# Minibinder mutations against ribosomal protein bL25

The target is large ribosomal subunit protein bL25 from Desulfobacterales.

Target sequence: MEFIDLNATKRTSTGKGAARQLRRSDQIPAILYGQKFEPELLALSTKDLDLIFRKHGSERLFFNLIVEGDTASQRKALLKELQFNNVNGTLYHMDLHQVELDKEIRITVPLVTIGNSKGVELGGLLQLIRHKLEIVCLPEDIPDKIEVDVSDIDIGDSIHVSELTLPPGVTAPYDVNFTIVTVQQPKATTEKAEEEGEGEGEAEGEGEGEGEAEGTAEKKS

Starting binder: SELDRILRLIRKGPLQFYAAYMLFEQLLEENIHITVKQQRELYEAFENQDKDKVERIIKEIKNQ

Modelled complex:
């Protein structure tokens, strides 16, 4: 994990007019908040941000904020949110959350499956029920993702949150042992099968069933 | 649509490409219709900053 230096200036003006004025100066408004102090209003250079994002793709970004005129302490922050115009892609606002290297933070990270499920090789359907997981760890221990190995699960099997292998230093707080991923038996379309055993049981190549859920792929939205 | 928003962002610049990534993660929480394979491939494509691959996969999701 690397903290990227980012220059910032304090601002006192808020509202649409102040935000438009900043953007005319190639700056955008930002807010730095934390658990124990009032939010701090900042302005950031669009040019500086563009250079940073050229070098750092989709990884989780951490900053050392260097606030003009305030050298008393370093402000370490994590990029929390970007707000942008949906039509032209102009960045409106950036939300930053203060982090301390010696304090645990609560953060949500993606769940990504790895491996090839035995059930899927036999025609099962792999479903990821939860795409993200809330974790607690020190900033230096934050993983980019939590990998879920599905190699050993078969049709009818599931993996629950308690069964996840978490990286060192990472814990996942949960109240209920919810399902992360499952492998389900594929179903024929309901339309043509109204029978038991047939999935269709009738001879017709009952197709051994694969059912030709033929229209299925065409029901994209 | 939100998938169209991703498509508009990925080629506008580095900041917008990262914003598209954040939007993709937000969409995963909203039960978008995506296969596990598509999810794996999208994460890889964003990680590698592969705009063409992201575009291709997002278009596949739109058409399914």
């Amino acid at each position: 994990m690397e903290f990227i230096d980012l220059n910032a200036t304090k601002r006192t003006s808020t509202g649409k007019g102040a935000a438009r004025q900043l953007r005319r100066s190639d700056q955008i408004p930002a807010i730095l908040y934390g658990q124990k102090f009032e939010p701090e209003l900042l302005a950031l250079s669009t040019k500086d941000l563009d250079l940073i994002f050229r070098k750092h793709g989709s990884e989780r970004l951490f900053f050392n904020l260097i606030v003009e005129g305030d050298t008393a302490s370093q402000r370490k922050a994590l990029l929390k949110e970007l707000q942008f115009n949906n039509v032209n892609g102009t960045l409106y606002h950036m939300d930053l959350h203060q982090v301390e290297l010696d304090k645990e933070i609560r953060i949500t990270v993606p769940l990504v499956t790895i491996g090839n499920s035995k059930g899927v090789e036999l025609g099962g359907l792999l479903q990821l029920i939860r795409h993200k997981l809330e974790i607690v760890c020190l900033p230096e221990d934050i993983p980019d993702k939590i990998e879920v190995d599905v190699s050993d699960i078969d049709i009818g099997d599931s993996i629950h949150v308690s069964e996840l292998t978490l990286p060192p230093g990472v814990t996942a707080p949960y109240d209920v042992n919810f399902t992360i991923v499952t492998v389900q038996q594929p179903k024929a379309t309901t339309e043509k099968a109204e029978e038991e055993g047939e999935g269709e049981g009738e001879a017709e190549g009952e197709g051994e069933g694969e059912g030709e859920a033929e229209g299925t792929a065409e029901k994209k939205s | 649509s939100e998938l169209d928003r991703i498509l508009r962002l990925i080629r506008k610049g580095p900041l917008q490409f990262y914003a598209a990534y954040m939007l993709f993660e937000q969409l995963l929480e909203e039960n978008i219709h995506i296969t596990v394979k598509q999810q794996r491939e999208l994460y890889e494509a964003f990680e590698n900053q592969d705009k063409d691959k992201v575009e291709r996969i997002i278009k596949e999701i739109k058409n399914q």

Every structure and binding outcome here is computed rather than measured.

## Mutant 1

What happens when the binder has phenylalanine in place of Val36 and glutamate in place of Lys62?

Result: The pair is predicted to be damaging. Val36, in helix 3, rests against the target's Thr113, Leu126 and Leu128, while Lys62 has no lasting contact. The mutant cannot be placed reliably on the target. A ring may crowd the valine's site, but the charge reversal could also contribute.

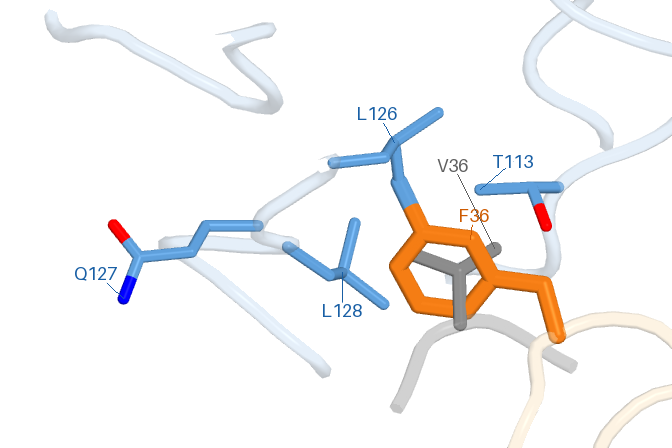
Phenylalanine in place of Val36 near target Thr113, Leu126 and Leu128, with the old side chain gray, the new one orange and target residues blue. These views use one predicted model apiece and draw its polar contacts as dashes; the description keeps to bonds found in a majority of the models.

## Mutant 2

How does helix 3 take glutamate in place of Val36 and leucine in place of Arg40?

Result: This is predicted to be severely damaging, and no dependable binding arrangement emerges. Arg40 hydrogen-bonds to the target's Thr113 and the backbone of Gly115, which leucine's side chain cannot do. Glutamate brings charge to a largely nonpolar patch. Either could explain the loss.

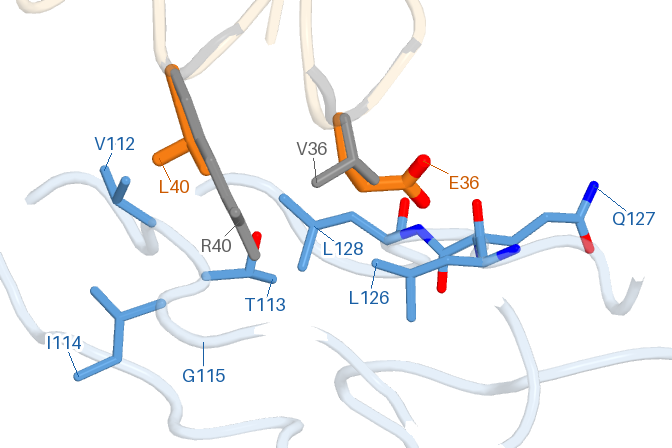
Glutamate in place of Val36 and leucine in place of Arg40, overlaid on the earlier pose near target Thr113, Gly115 and Leu126.

## Mutant 3

What follows from leucine in place of Arg5, isoleucine in place of Leu15 and lysine in place of Glu47?

Result: The trio is predicted to be advantageous and becomes the best design so far. Leu5 gives up a hydrogen bond to the target's Asn86 but reaches Phe84. Ile15 keeps target Leu49, Phe53 and Leu91 and adds Asp50. Position 47 retains its backbone bond to target Ser58. Better nonpolar packing is plausible, though no single mutation can be credited.

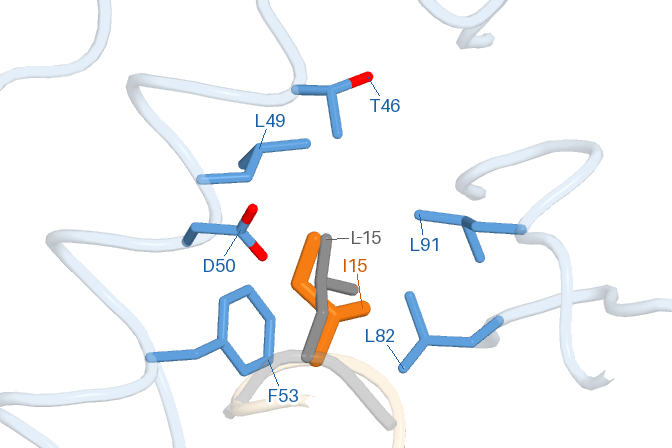
Isoleucine in place of Leu15 beside target Leu49, Asp50, Phe53 and Leu91.

## Mutant 4

What does arginine in place of Tyr18 do in helix 2?

Result: It is predicted to be tolerated, with no real gain, so tyrosine stays. Both residues lie against the target's Phe53, Ser58 and Leu61 and bond to the backbone of Glu59. Arginine loses target Leu79 but adds Leu82 and hydrogen bonds to the backbone of His56 and Gly57, perhaps offsetting the missing ring.

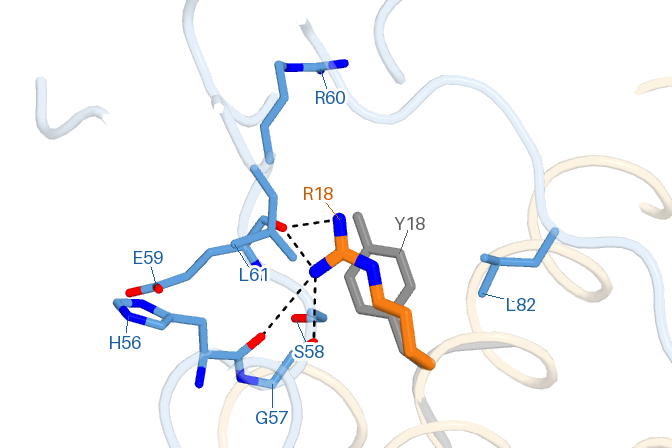
Arginine in place of Tyr18 along the target loop from His56 to Arg60.

## Mutant 5

How does the binder fare with aspartate in place of Glu25 and tyrosine in place of Leu28?

Result: The prediction is neutral, and neither mutation is kept. Asp25 forms a salt bridge with the target's Lys132, which Glu25 simply leans against. Tyr28 meets target His131 as leucine does. An extra charge pair need not bring a net gain.

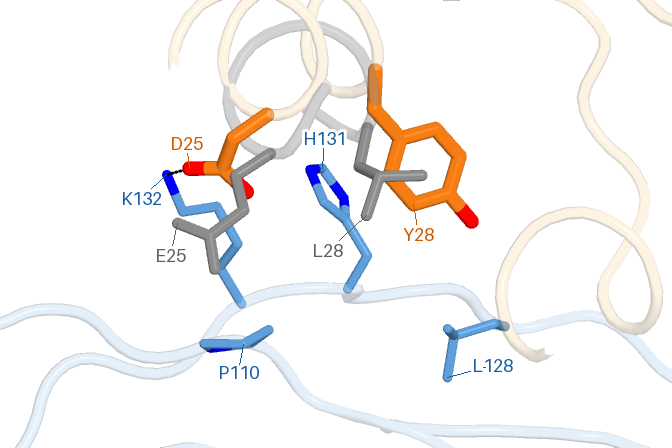
Aspartate in place of Glu25 and tyrosine in place of Leu28 near target His131 and Lys132.

## Mutant 6

What comes of tryptophan in place of Leu9 and phenylalanine in place of Tyr21?

Result: A damaging effect is predicted. Leu9, in helix 1, touches the target's Phe84, whereas tryptophan lies against Asn86, Asn88 and Gly89. The binder's Leu5 also loses that phenylalanine, and Arg8 loses a hydrogen bond. Position 21 still meets target Ser58, so the bulky tryptophan is the likelier cause.

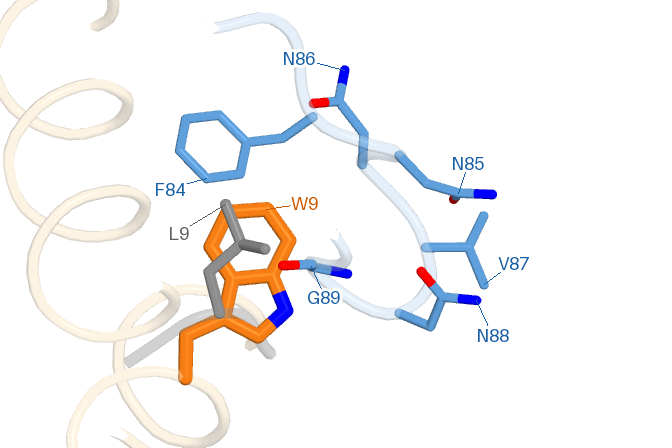
Tryptophan in place of Leu9 beside the target stretch from Phe84 to Gly89.

## Mutant 7

What is the effect of isoleucine in place of Ala19 in helix 2?

Result: This mutation is predicted to be advantageous and is carried forward. Both residues touch the target's Phe84, but isoleucine offers the ring more nonpolar surface and probably fills the space better. The binder's Leu5 and Leu9 lose contact with that ring, with Leu9 now meeting target Gly89.

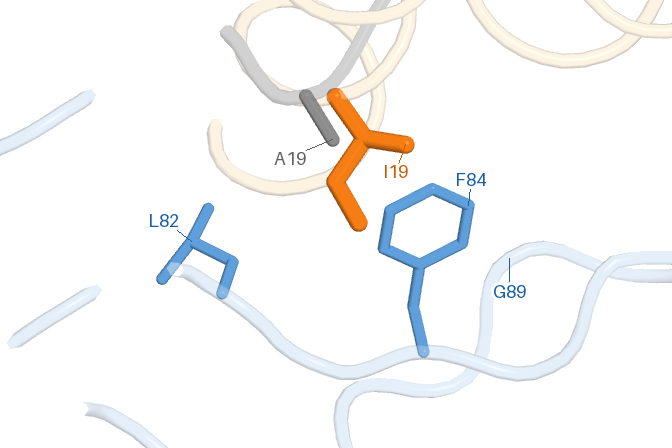
Isoleucine in place of Ala19 near target Leu82, Phe84 and Gly89.

## Mutant 8

What about phenylalanine in place of Met22, threonine in place of Arg40 and arginine in place of Phe46?

Result: Together they are predicted to be damaging. Phe22 loses methionine's contact with the target's Leu82 and only grazes Glu81 and Phe84. The short Thr40 loses arginine's hydrogen bonds to target Thr113 and Gly115. Arg46 bonds to the backbone of target Gly57 and Ser58, apparently too little compensation.

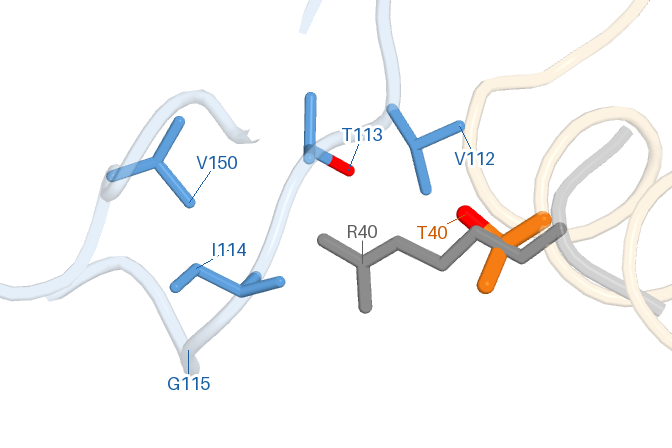
Threonine in place of Arg40 facing target Val112 through Gly115.

## Mutant 9

How does helix 2 respond to arginine in place of Tyr18 and valine in place of Met22?

Result: The combination is predicted to be advantageous, and both are kept. Arg18 gives up tyrosine's contacts with the target's Leu79 and Leu82 but meets Leu61 and bonds to the backbone of Gly57 and Glu59. Position 22 switches from target Leu82 to Phe84, and Ile19 gains target Leu91. Arginine alone was neutral in an earlier background, suggesting that valine or the pairing matters.

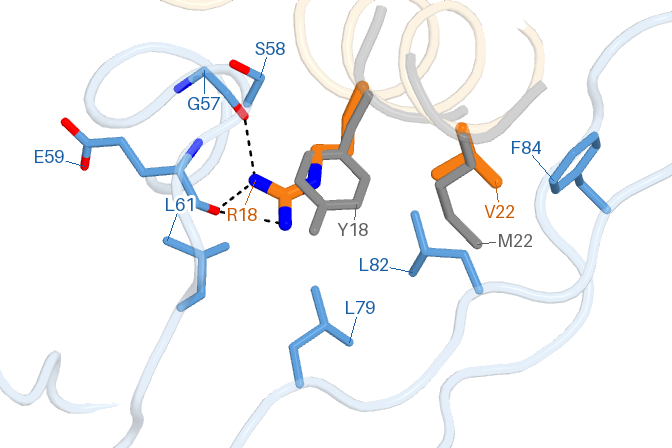
Arginine in place of Tyr18 and valine in place of Met22 near target Gly57, Glu59, Leu61 and Phe84.

## Mutant 10

What happens with tryptophan in place of Gln26, also in helix 2?

Result: The prediction is that it is highly damaging. Glutamine only brushes the target's Phe84 and Asn86, and tryptophan finds no consistent partner. So small a change in contacts does not explain so large an effect.

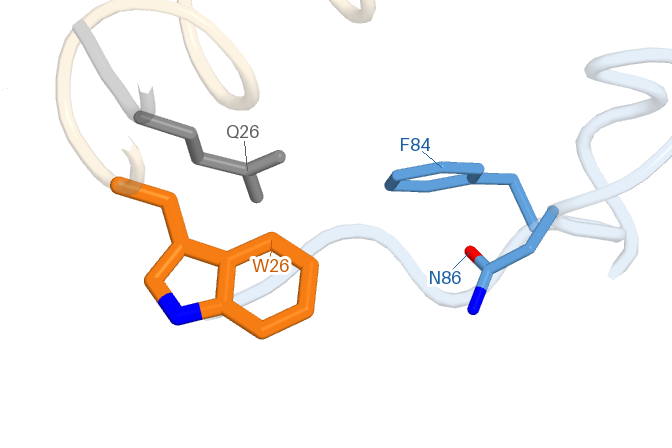
Tryptophan in place of Gln26 near target Phe84 and Asn86.

## Mutant 11

What results from tyrosine in place of Arg11 and phenylalanine in place of Tyr21?

Result: These are predicted to be tolerated, leaving the best design so far unchanged. Neither residue at position 11 holds a contact with the target. Both rings at position 21 rest on target Ser58, so the tyrosine hydroxyl appears dispensable.

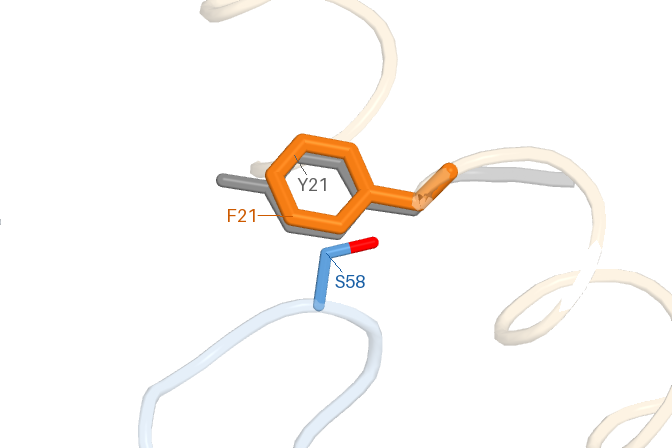
Phenylalanine in place of Tyr21 beside target Ser58.

## Mutant 12

How does asparagine in place of Ile19 affect the design?

Result: The swap is predicted to be damaging. Asparagine still touches the target's Phe84 but loses Leu91, and the binder's Leu5 and Arg8 lose contacts with the target loop around Val87. A polar amide probably suits this greasy site poorly, consistent with isoleucine's advantage over alanine.

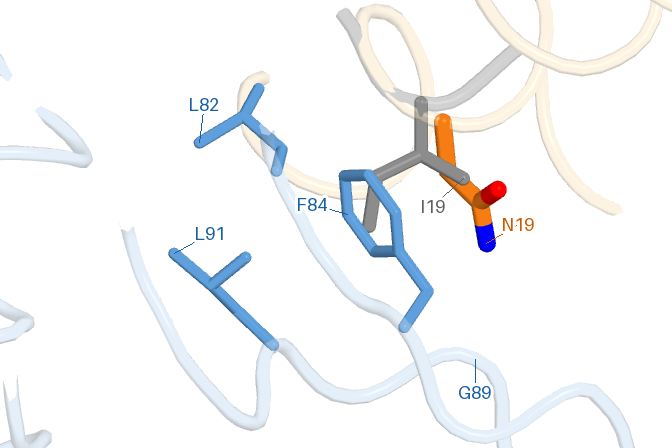
Asparagine in place of Ile19 near target Leu82, Phe84 and Leu91.

## Mutant 13

What follows from phenylalanine in place of Tyr21 and isoleucine in place of Val54?

Result: An advantageous effect is predicted, making this the best design so far. Position 21 keeps the target's Ser58, while position 54, in helix 4, stays off the interface. The binder's Phe17 gains target Gly57, and Arg18 shifts a hydrogen bond from that glycine to His56. Phe21 brought no gain in mutant 11, so Ile54 may help indirectly, but it is not tested alone.

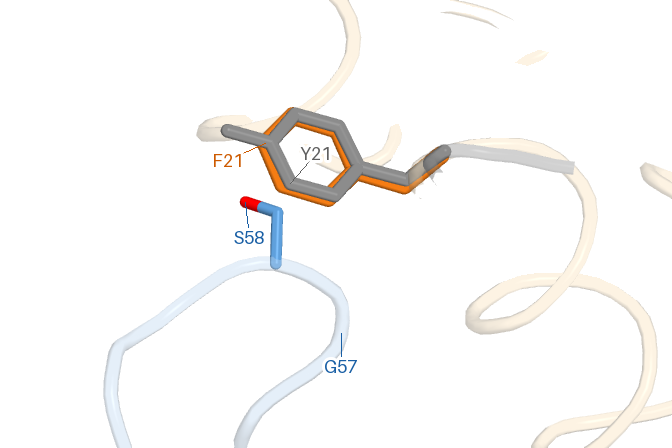
Phenylalanine in place of Tyr21 near target Gly57 and Ser58.

## Mutant 14

What does methionine in place of Phe21 do?

Result: It is predicted to be strongly damaging. Methionine still meets the target's Ser58, but contacts rearrange elsewhere: Phe17 loses target Gly57, and Leu5 and Arg8 lose target Asn86 and Val87, respectively. Since tyrosine and phenylalanine both serve here, a rigid ring may steady the interface in a way that a flexible chain cannot.

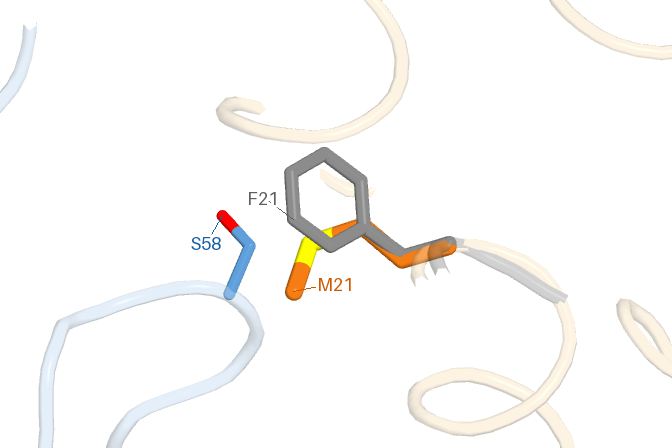
Methionine in place of Phe21 beside target Ser58, with the earlier binder overlaid on the new pose.

## Mutant 15

How does the binder handle phenylalanine in place of both Leu9 and Glu25?

Result: Severely damaging is the prediction, and the mutant's position on the target is uncertain. In the best design so far, Leu9 lies against target Gly89 and Glu25 just skims Pro110. Mutant 6 also put a ring at position 9, hinting at crowding there, though removing an acid near target Lys132 could matter too.

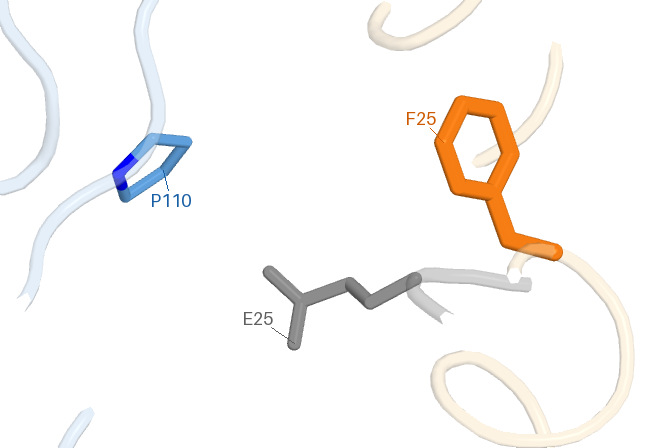
Phenylalanine in place of Glu25, overlaid on the earlier pose near target Pro110.

## Mutant 16

What comes of glutamine in place of Pro14 and valine in place of Ile15?

Result: The two are predicted to be damaging. Position 14 still touches the target's Asp50, Phe53 and Arg54, and Val15 keeps all of isoleucine's partners while adding a backbone bond to Asp50. The contacts therefore offer no explanation. Proline's rigidity early in helix 2, or isoleucine's extra carbon, may be missed.

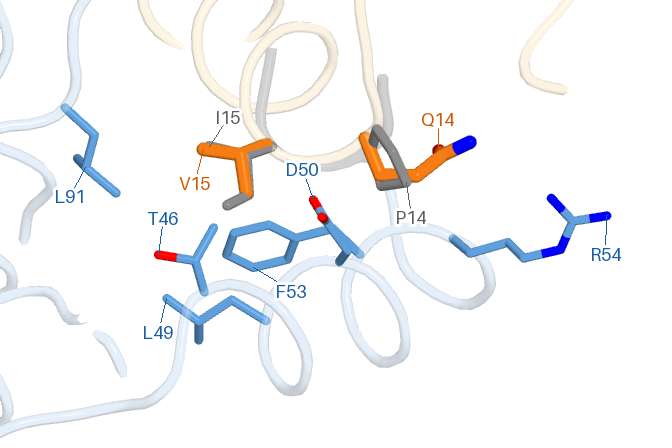
Glutamine in place of Pro14 and valine in place of Ile15 near target Leu49, Asp50, Phe53 and Arg54.

## Mutant 17

What about leucine in place of Ile19 and tryptophan in place of Tyr43?

Result: This mutant is predicted to be damaging. Leu19 keeps the target's Phe84 and Leu91 and adds Leu82. Trp43, in helix 3, keeps target Val112 but trades Pro110 for Lys145. Losing tyrosine's fit against the proline may be costly, although leucine's different branching cannot be ruled out.

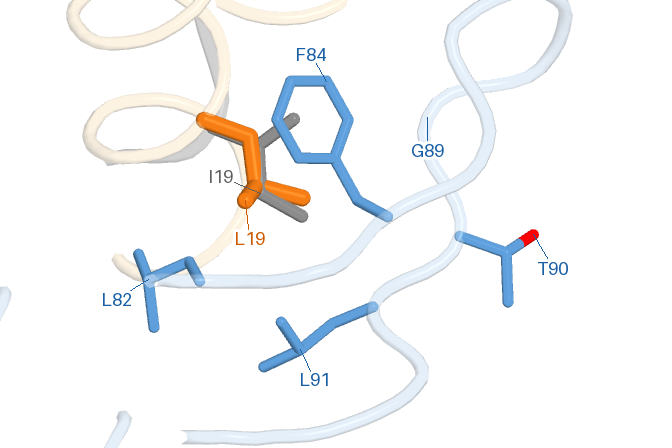
Leucine in place of Ile19 near target Leu82, Phe84 and Leu91.

## Mutant 18

What happens with proline in place of Phe17 and leucine in place of Arg18?

Result: The pair is predicted to be very damaging, with no trustworthy model of the complex. Phe17 normally covers the target's Gly57, and Arg18 bonds to the backbone of His56 and Glu59. Leucine's side chain cannot donate those bonds, and proline may distort helix 2.

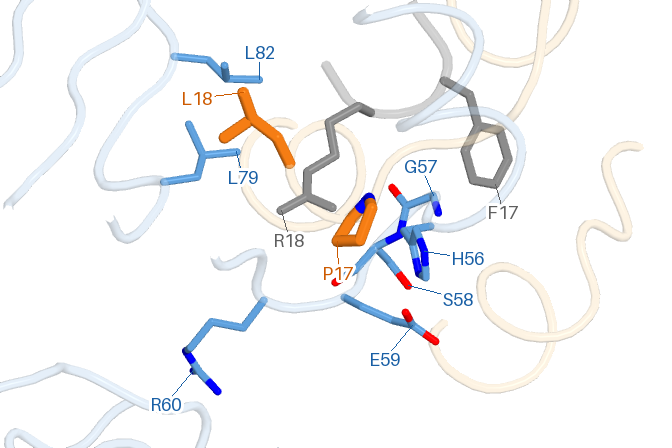
Proline in place of Phe17 and leucine in place of Arg18, overlaid on the earlier pose near target His56 through Arg60.

## What this target wants from a binder

Mutant 13 is the best design overall, with a confidently modelled interface and far better predicted binding than the start. It carries Leu5, Ile15, Arg18, Ile19, Phe21, Val22, Lys47 and Ile54.

Final binder: SELDLILRLIRKGPIQFRIAFVLFEQLLEENIHITVKQQRELYEAFKNQDKDKIERIIKEIKNQ

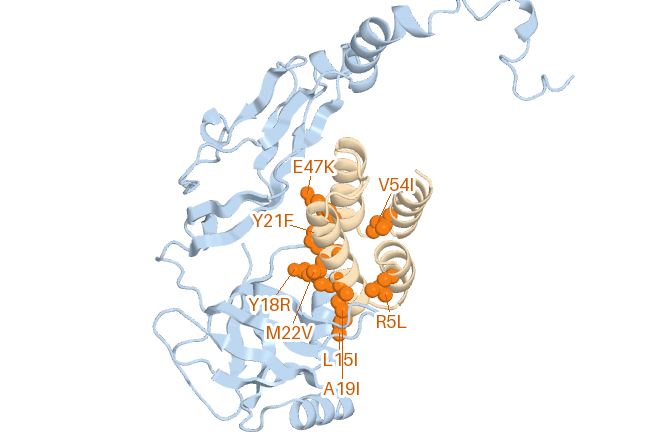
The final complex, with the target pale blue, the binder pale orange and side chains that differ from the start as orange spheres.

The predictions favor an interface centered on helix 2. Branched nonpolar Ile15, Ile19 and Val22 cover the target's Leu49, Phe53, Phe84 and Leu91, with Pro14 against the neighboring target helix. The target loop around Ser58 is best met by a hydrogen-bond donor at binder position 18, arginine or tyrosine, and an aromatic ring at 21.

On the flanks, the favored design sets Leu5 and Leu9 against the target loop from Asn86 to Gly89, and pairs Glu29 with target Lys132. In helix 3 it keeps compact Val36 on target Leu126, Arg40 bonded to target Thr113 and Gly115, and Tyr43 on target Pro110 and Val112.

The predictions argue most directly against asparagine at binder position 19, methionine at 21 and tryptophan at 26. Combined mutations also suggest, less certainly, avoiding rings at 9 and 36, charge at 36, proline at 17 and the loss of Arg40.